A lone tryptophan, set in a helix beside a loop of acidic and hydrophobic residues, marks this site on methylated-DNA--protein-cysteine methyltransferase, a DNA repair enzyme. The binder is a nanobody. However plausible, all structures and binding effects here are computed, not measured.

Target sequence: MSHDTLDYYRPPDADALGLVLIRASAEGVTEIDFVDAETEPARPGPLTELAREQLAEYFAGSRRDFDLPLAPQGTDFQRRVWEALAGIPFGETRNYAELAEQLGSKGGQRAVGAANGRNPIAIVVPCHRVIGSDGRMTGYAGGIGRKRWLLAFEAGEVPMLLG

Starting nanobody: QLQLQESGPGLVKPSETLSLTCTVSGGFVSNIYYLYGWIRQPPGKGLEWIGDISYSGYTNYNPSLENRVTISVDTSKNQFSLKLSSVTAADTAVYYCARGNVSSRGDPGKAVRGQGTLVTVSS

Modelled complex:
Amino acid sequence: MSHDTLDYYRPPDADALGLVLIRASAEGVTEIDFVDAETEPARPGPLTELAREQLAEYFAGSRRDFDLPLAPQGTDFQRRVWEALAGIPFGETRNYAELAEQLGSKGGQRAVGAANGRNPIAIVVPCHRVIGSDGRMTGYAGGIGRKRWLLAFEAGEVPMLLG
Amino acid sequence: QLQLQESGPGLVKPSETLSLTCTVSGGFVSNIYYLYGWIRQPPGKGLEWIGDISYSGYTNYNPSLENRVTISVDTSKNQFSLKLSSVTAADTAVYYCARGNVSSRGDPGKAVRGQGTLVTVSS
Repeated sequence: MSHDTLDYYRPPDADALGLVLIRASAEGVTEIDFVDAETEPARPGPLTELAREQLAEYFAGSRRDFDLPLAPQGTDFQRRVWEALAGIPFGETRNYAELAEQLGSKGGQRAVGAANGRNPIAIVVPCHRVIGSDGRMTGYAGGIGRKRWLLAFEAGEVPMLLG
Repeated sequence: QLQLQESGPGLVKPSETLSLTCTVSGGFVSNIYYLYGWIRQPPGKGLEWIGDISYSGYTNYNPSLENRVTISVDTSKNQFSLKLSSVTAADTAVYYCARGNVSSRGDPGKAVRGQGTLVTVSS
């Protein structure tokens, strides 16, 4: 805790996405979350700077996969779910039942949905790419509006802004 | 720049365990998007995927080898390893450490490979 680093990243569409908080421990990035304000003073470090750089590349359209050491707190099942999310390609979606079946847990879509919602590392762990079987935008910790924006962006429906 | 460097003995006696380590630089073994693993090429033959390990520690092994293979990761050293037990002359090959995508698991043609190290199984 006292050795943790944190920093903020301002995405290109602040009206839609707001501000992003990044936290890291010695072992890796632990949190990426949407926040309303910088309520905690920044304490940047190498991992928060790397994460900021890769988020900037993602929103600039030059990065689709992240290469960051991750250290989120979670159960073995939660970590398996988060890994499976990374297998959903940029610009694609899956539903909860498909993901549960992929994990060998047919009929376990409720548990998968709970793990998806407990994702502490937004964007990098792409929980926004999981939607309801009817295409409904359900459950996103950062809010439905941000989920819709990220999906539209990944589908090429949001112009890239460089500043 | 991603670099994958194999290390370990080049000569292993029959029935013993082949043990190799891969050191990763320019990337991280604790990455959620990538798999780290091993591919081999026996003399005069094509590439054979051995297995890989993911961010969550989940392993996937070539079924023909799975009873003899262990792949593990050391995140603190940014390394991963191969142990292949009970080797025979048929296990003589160039061994490559490799990075693949979670979406193309088990496809050696899509992996980024190291330079490779020859391991000879011989008395």

In the starting nanobody's CDR1, F28 rests on target L50, D67, L68 and P69, while I32 nestles among target L70, W82, E83, A86 and V125. CDR2 meets the target helix bearing R79, R80 and E83. Each candidate is made from and compared with the template, the best design so far. Swaps always refer to the binder.

## Candidate 1

Y55→F in CDR2 is superior by the score. The ring keeps target L70 and P72 and now lies against R79, while its backbone hydrogen bond moves from target R79 to E83. Binder S56 also gains a backbone bond to that glutamate. Losing the hydroxyl may let the ring settle better on this largely nonpolar patch. The swap enters the template.

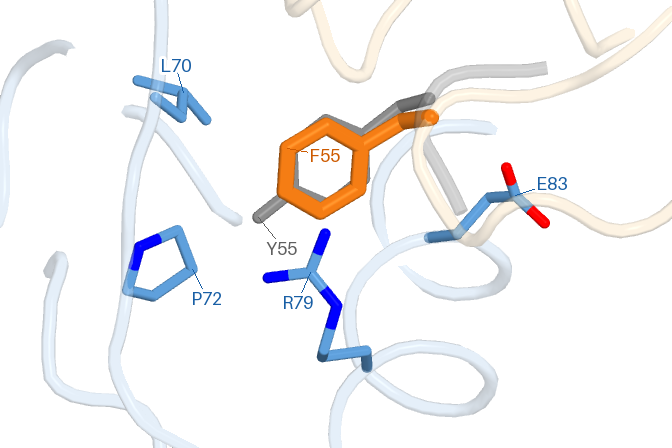
Y55→F beside target L70, P72, R79 and E83, with the old side chain gray, the new one orange and target residues blue. Here and below, any dashes link polar atoms that lie close in one sampled model; the description keeps to bonds found in a majority of the models.

## Candidate 2

Together, N31→W, I32→Y, F55→Y and Y58→E are far inferior by the score. No reliable pose emerges. Larger rings may crowd CDR1, where I32 fits against target W82 and V125, but no single swap can be blamed.

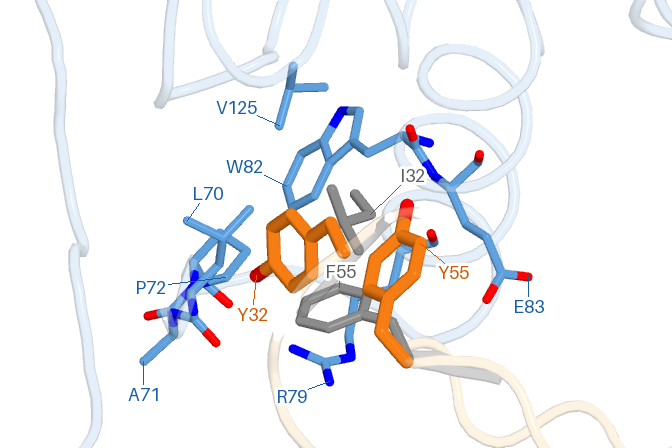
I32→Y and F55→Y, laid onto the template's pose, near target L70, P72, W82 and V125.

## Candidate 3

G27→L in CDR1 scores as markedly inferior. Glycine only grazes target D67, and leucine finds no lasting contact. The pose shifts: despite new contacts nearby, binder F28 loses target L50 and L68, and binder S30 loses its backbone bond to target L70. The loop may need glycine's flexibility.

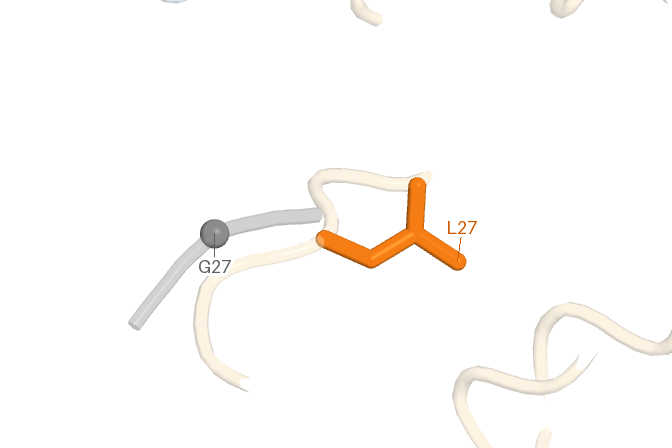
G27→L, with the old binder laid onto the new pose and no target residue near enough to draw.

## Candidate 4

I32→V, S54→D, F55→M and S103→L give a far inferior candidate. Its placement is uncertain. Possibly aspartate repels target E83, which binder S54 hydrogen-bonds in the template, while valine underfills the space beside target W82.

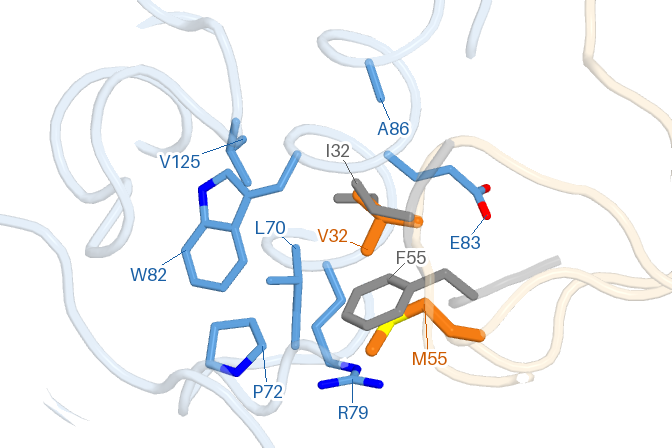
I32→V and F55→M, laid onto the template's pose, near target L70, P72, W82 and A86.

## Candidate 5

With G27→H, S54→T, F55→H and S103→F, the design is greatly inferior by the score. There is no dependable pose to explain why, although replacing the glycine and making the ring at target L70 and P72 more polar could both contribute.

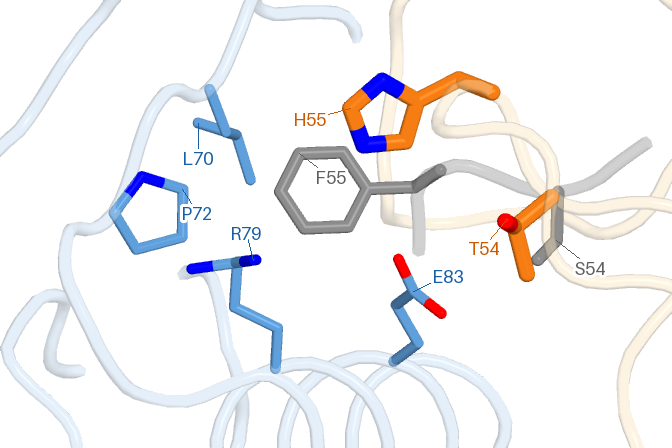
F55→H and S54→T near target L70, P72, R79 and E83.

## Candidate 6

N101→H in CDR3 proves superior by the score. Asparagine has no stable partner, whereas histidine hydrogen-bonds to target D65. Its longer reach probably brings a donor within range of the acidic loop. H101 joins F55 in the template.

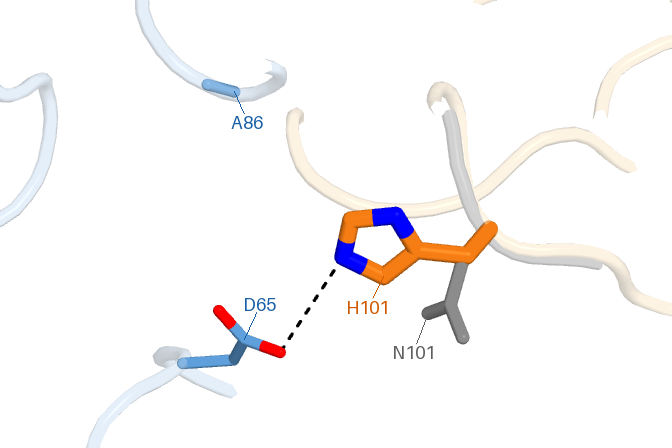
N101→H with target D65 and A86.

## Candidate 7

F28→Y in CDR1 leaves the score about level. Both rings cover target L50, D67, L68 and P69, so the hydroxyl appears tolerated but adds nothing. The template keeps F28.

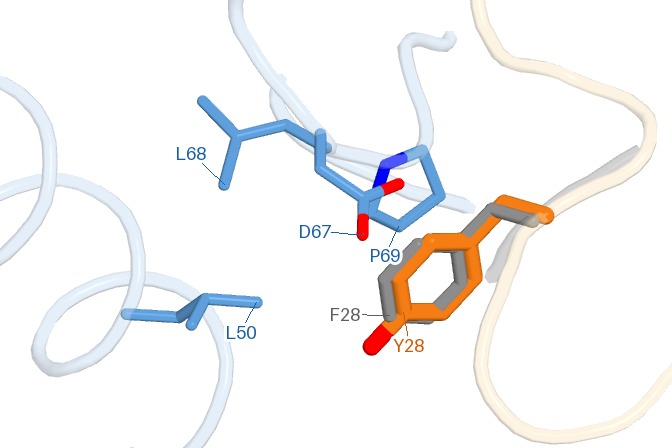
F28→Y against target L50, D67, L68 and P69.

## Candidate 8

F28→L is far inferior by the score. Leucine retains target P69 but gives up L50, D67 and L68. Other contacts rearrange, and binder S30 loses its backbone bond to target L70. A broad aromatic face seems to seat CDR1 in a way that a branched hydrophobic side chain cannot.

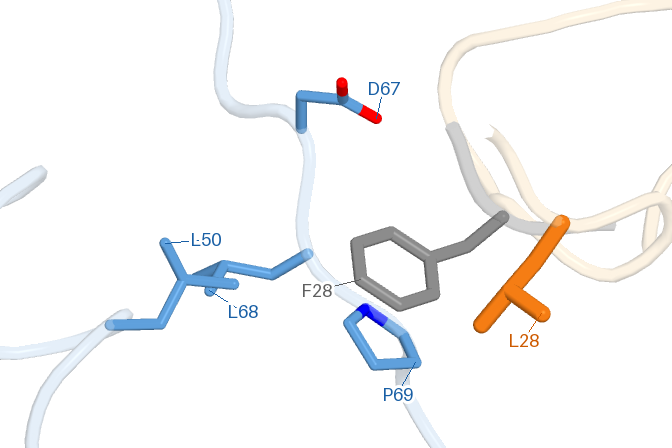
F28→L with target L50, D67, L68 and P69.

## Candidate 9

The combination of S30→R, N31→T, L35→N and F55→V ranks as inferior. Threonine drops the hydrogen bonds to target D67 and the F66 backbone, and valine forfeits the ring's packing on target L70, P72 and R79. Binder R30 reaches target E27, and binder Y34 and R99 engage target D67, but these gains apparently do not compensate. Position 35 has no steady contact either way.

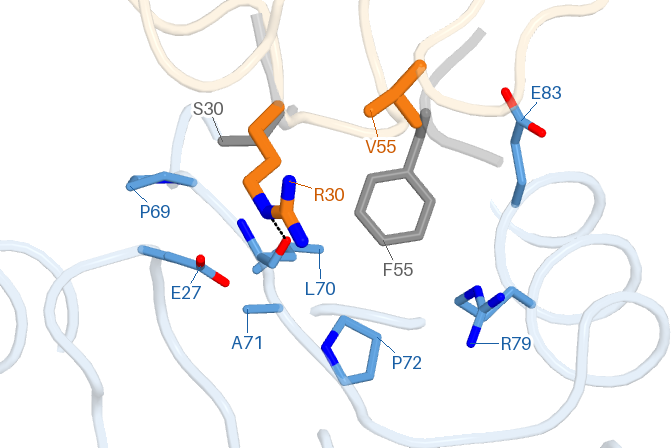
S30→R and F55→V near target E27, P69, L70, P72 and E83.

## Candidate 10

Alone, N31→Y in CDR1 is far inferior by the score. Asparagine hydrogen-bonds to target D67 and the F66 backbone, whereas the tyrosine variant cannot be placed reliably. As with tryptophan in candidate 2, a bulky ring may not fit against this loop.

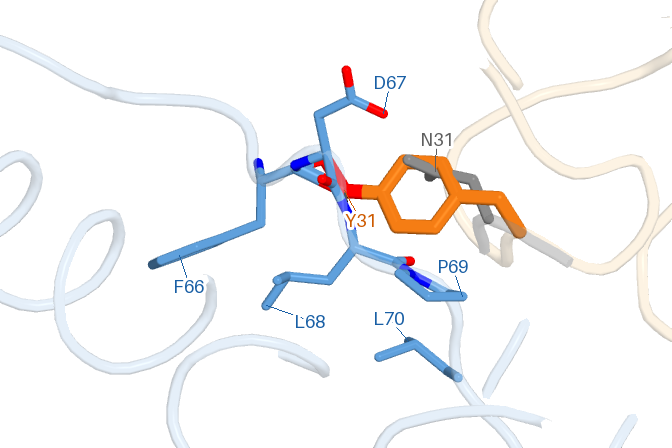
N31→Y beside the target loop from F66 to L70.

## Candidate 11

S56→Y in CDR2 scores about the same as the template and is not kept. Tyrosine still lies against target R79 and R80, but binder positions 54 and 56 lose their hydrogen bonds to target E83. New packing there by binder F55 and V102, plus a salt bridge from binder R105, may offset the loss.

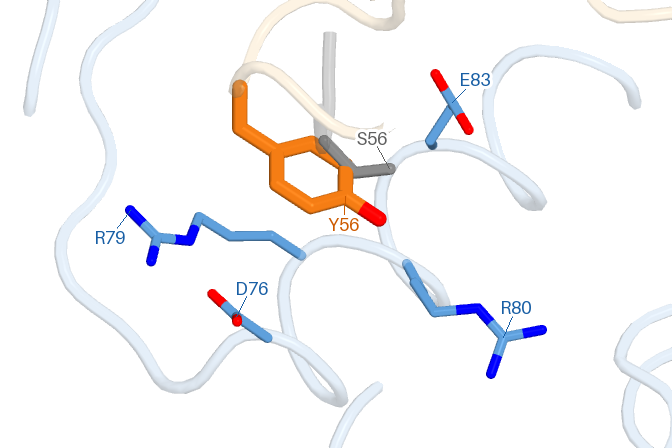
S56→Y with target D76, R79, R80 and E83.

## Candidate 12

By the score, F28→V, F55→W, Y58→D and R105→Y are jointly much inferior. Tryptophan adds a hydrogen bond to the target L70 backbone, but valine loses target L50 and L68, and aspartate puts a negative charge near target E83. The missing ring at 28, which echoes candidate 8, and charge repulsion are both plausible causes.

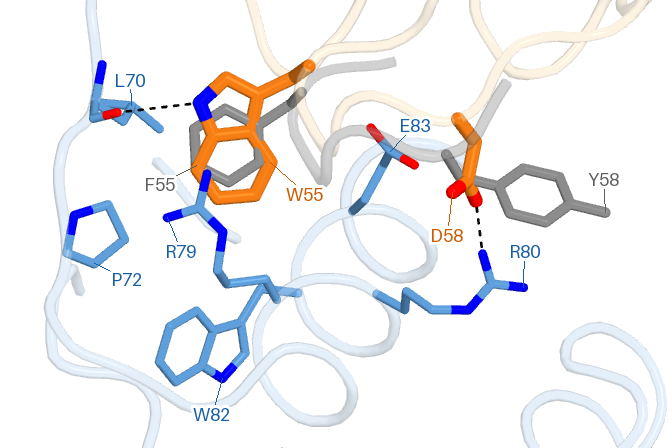
F55→W and Y58→D near target L70, P72, R80 and E83.

## Candidate 13

S30→R in CDR1 is inferior on its own. Arginine preserves the backbone bond to target L70 and extends the packing from target P69 to L70 and A71. The contacts do not explain the decline.

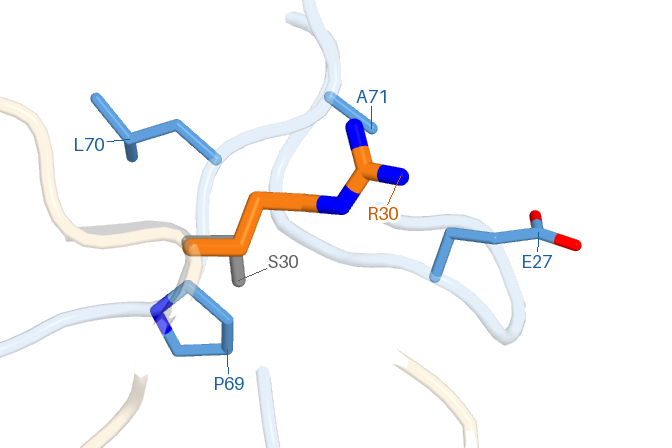
S30→R beside target E27, P69, L70 and A71.

## Candidate 14

R105→L in CDR3 yields an inferior score. Arginine only brushes target E83, and leucine makes no consistent contact. Loss of longer-range attraction to the acidic surface is a tentative explanation.

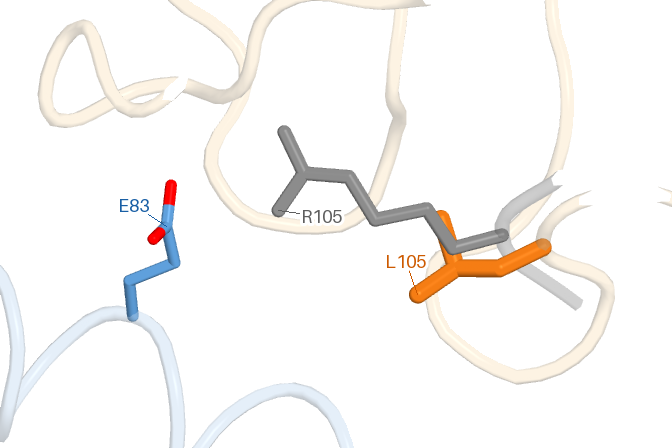
R105→L with target E83.

## Candidate 15

Combining F28→Y, S30→G, S54→Y and V102→L makes the design far inferior by the score. No trustworthy pose results. Since F28→Y alone is neutral, suspicion falls on the other swaps, at positions that meet target L70, E83 and A86, or on the combination.

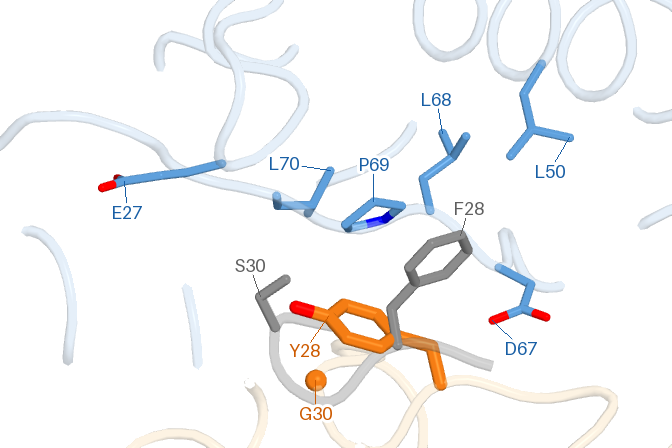
F28→Y and S30→G near target L50, D67, P69 and L70.

## Candidate 16

Together, N31→S, Y58→S, D107→N and K110→F are superior by the score. Binder S31 gives up the hydrogen bonds to target F66 and D67, and binder S58 no longer rests on target R80. In exchange, target D67 gains packing from binder Y34 and a salt bridge from binder R99, while binder S56 settles against target E83.

A smaller residue at 31 may open access to target D67, since the same partners appear with threonine in candidate 9. Positions 107 and 110 in CDR3 have no steady target contact before or after. No swap can be credited alone, and all four enter the template.

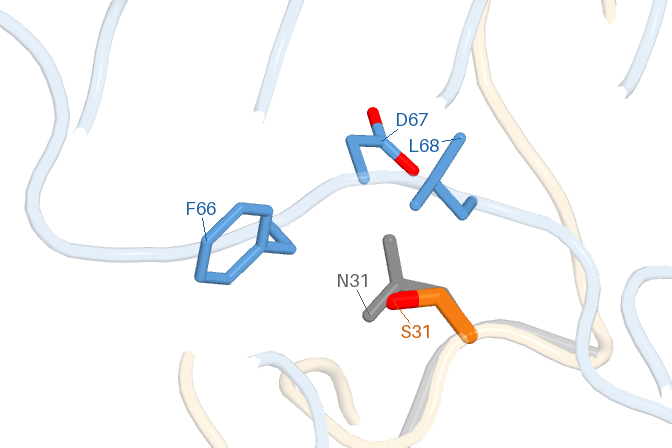
N31→S beside target F66, D67 and L68.

## Candidate 17

G27→A, F28→L, Y34→P and F55→T produce a far inferior score. The pose is unresolved, but the swaps remove rings that cover target L50, D67 and P72. F28→L, already costly alone, probably contributes.

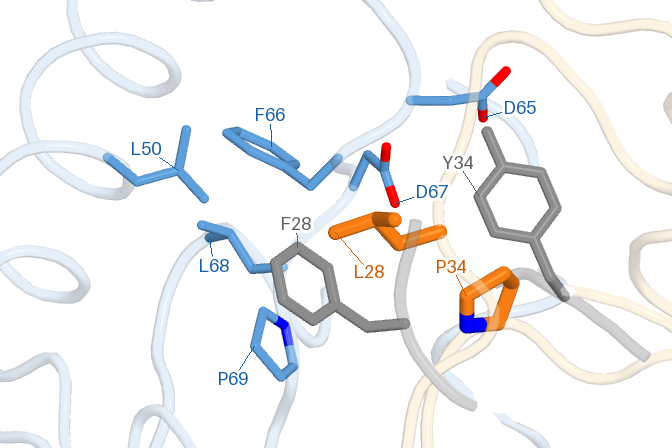
F28→L and Y34→P near target L50, D65, D67 and P69.

## The final design

Candidate 16 is the best overall and is far superior to the start by the score. It carries N31→S, Y55→F, Y58→S, N101→H, D107→N and K110→F.

Final sequence: QLQLQESGPGLVKPSETLSLTCTVSGGFVSSIYYLYGWIRQPPGKGLEWIGDISFSGSTNYNPSLENRVTISVDTSKNQFSLKLSSVTAADTAVYYCARGHVSSRGNPGFAVRGQGTLVTVSS

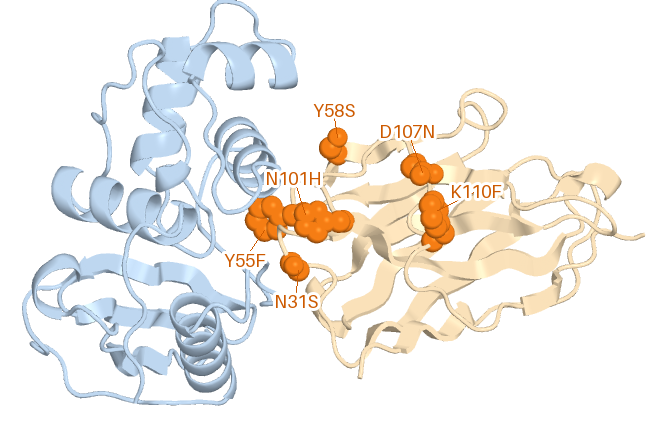
The final complex, with the target pale blue, the binder pale orange and side chains that differ from the start as orange spheres.

## What the target wants

The predictions favor a hydrophobic core on the binder: an aromatic ring at 28 over target L50 and P69, and phenylalanine at 55 over target L70 and P72. Binder I32 lies against target W82 and binder Y33 bonds to the target V124 backbone, though neither is tested alone.

Around this core, they favor partners for the target's acids: binder H101 for D65, binder R99 and Y34 for D67, and binder S54 and S56 for E83, with tyrosine tolerated at 56. They also favor glycine at binder position 27, serine at 30, a small polar residue at 31 and arginine at 105.

For predicted binding, the changes to avoid are bulk at 27 or 31, an aliphatic residue at 28 and arginine at 30. Acidic side chains near target E83 also look unfavorable, although that evidence comes only from combined swaps.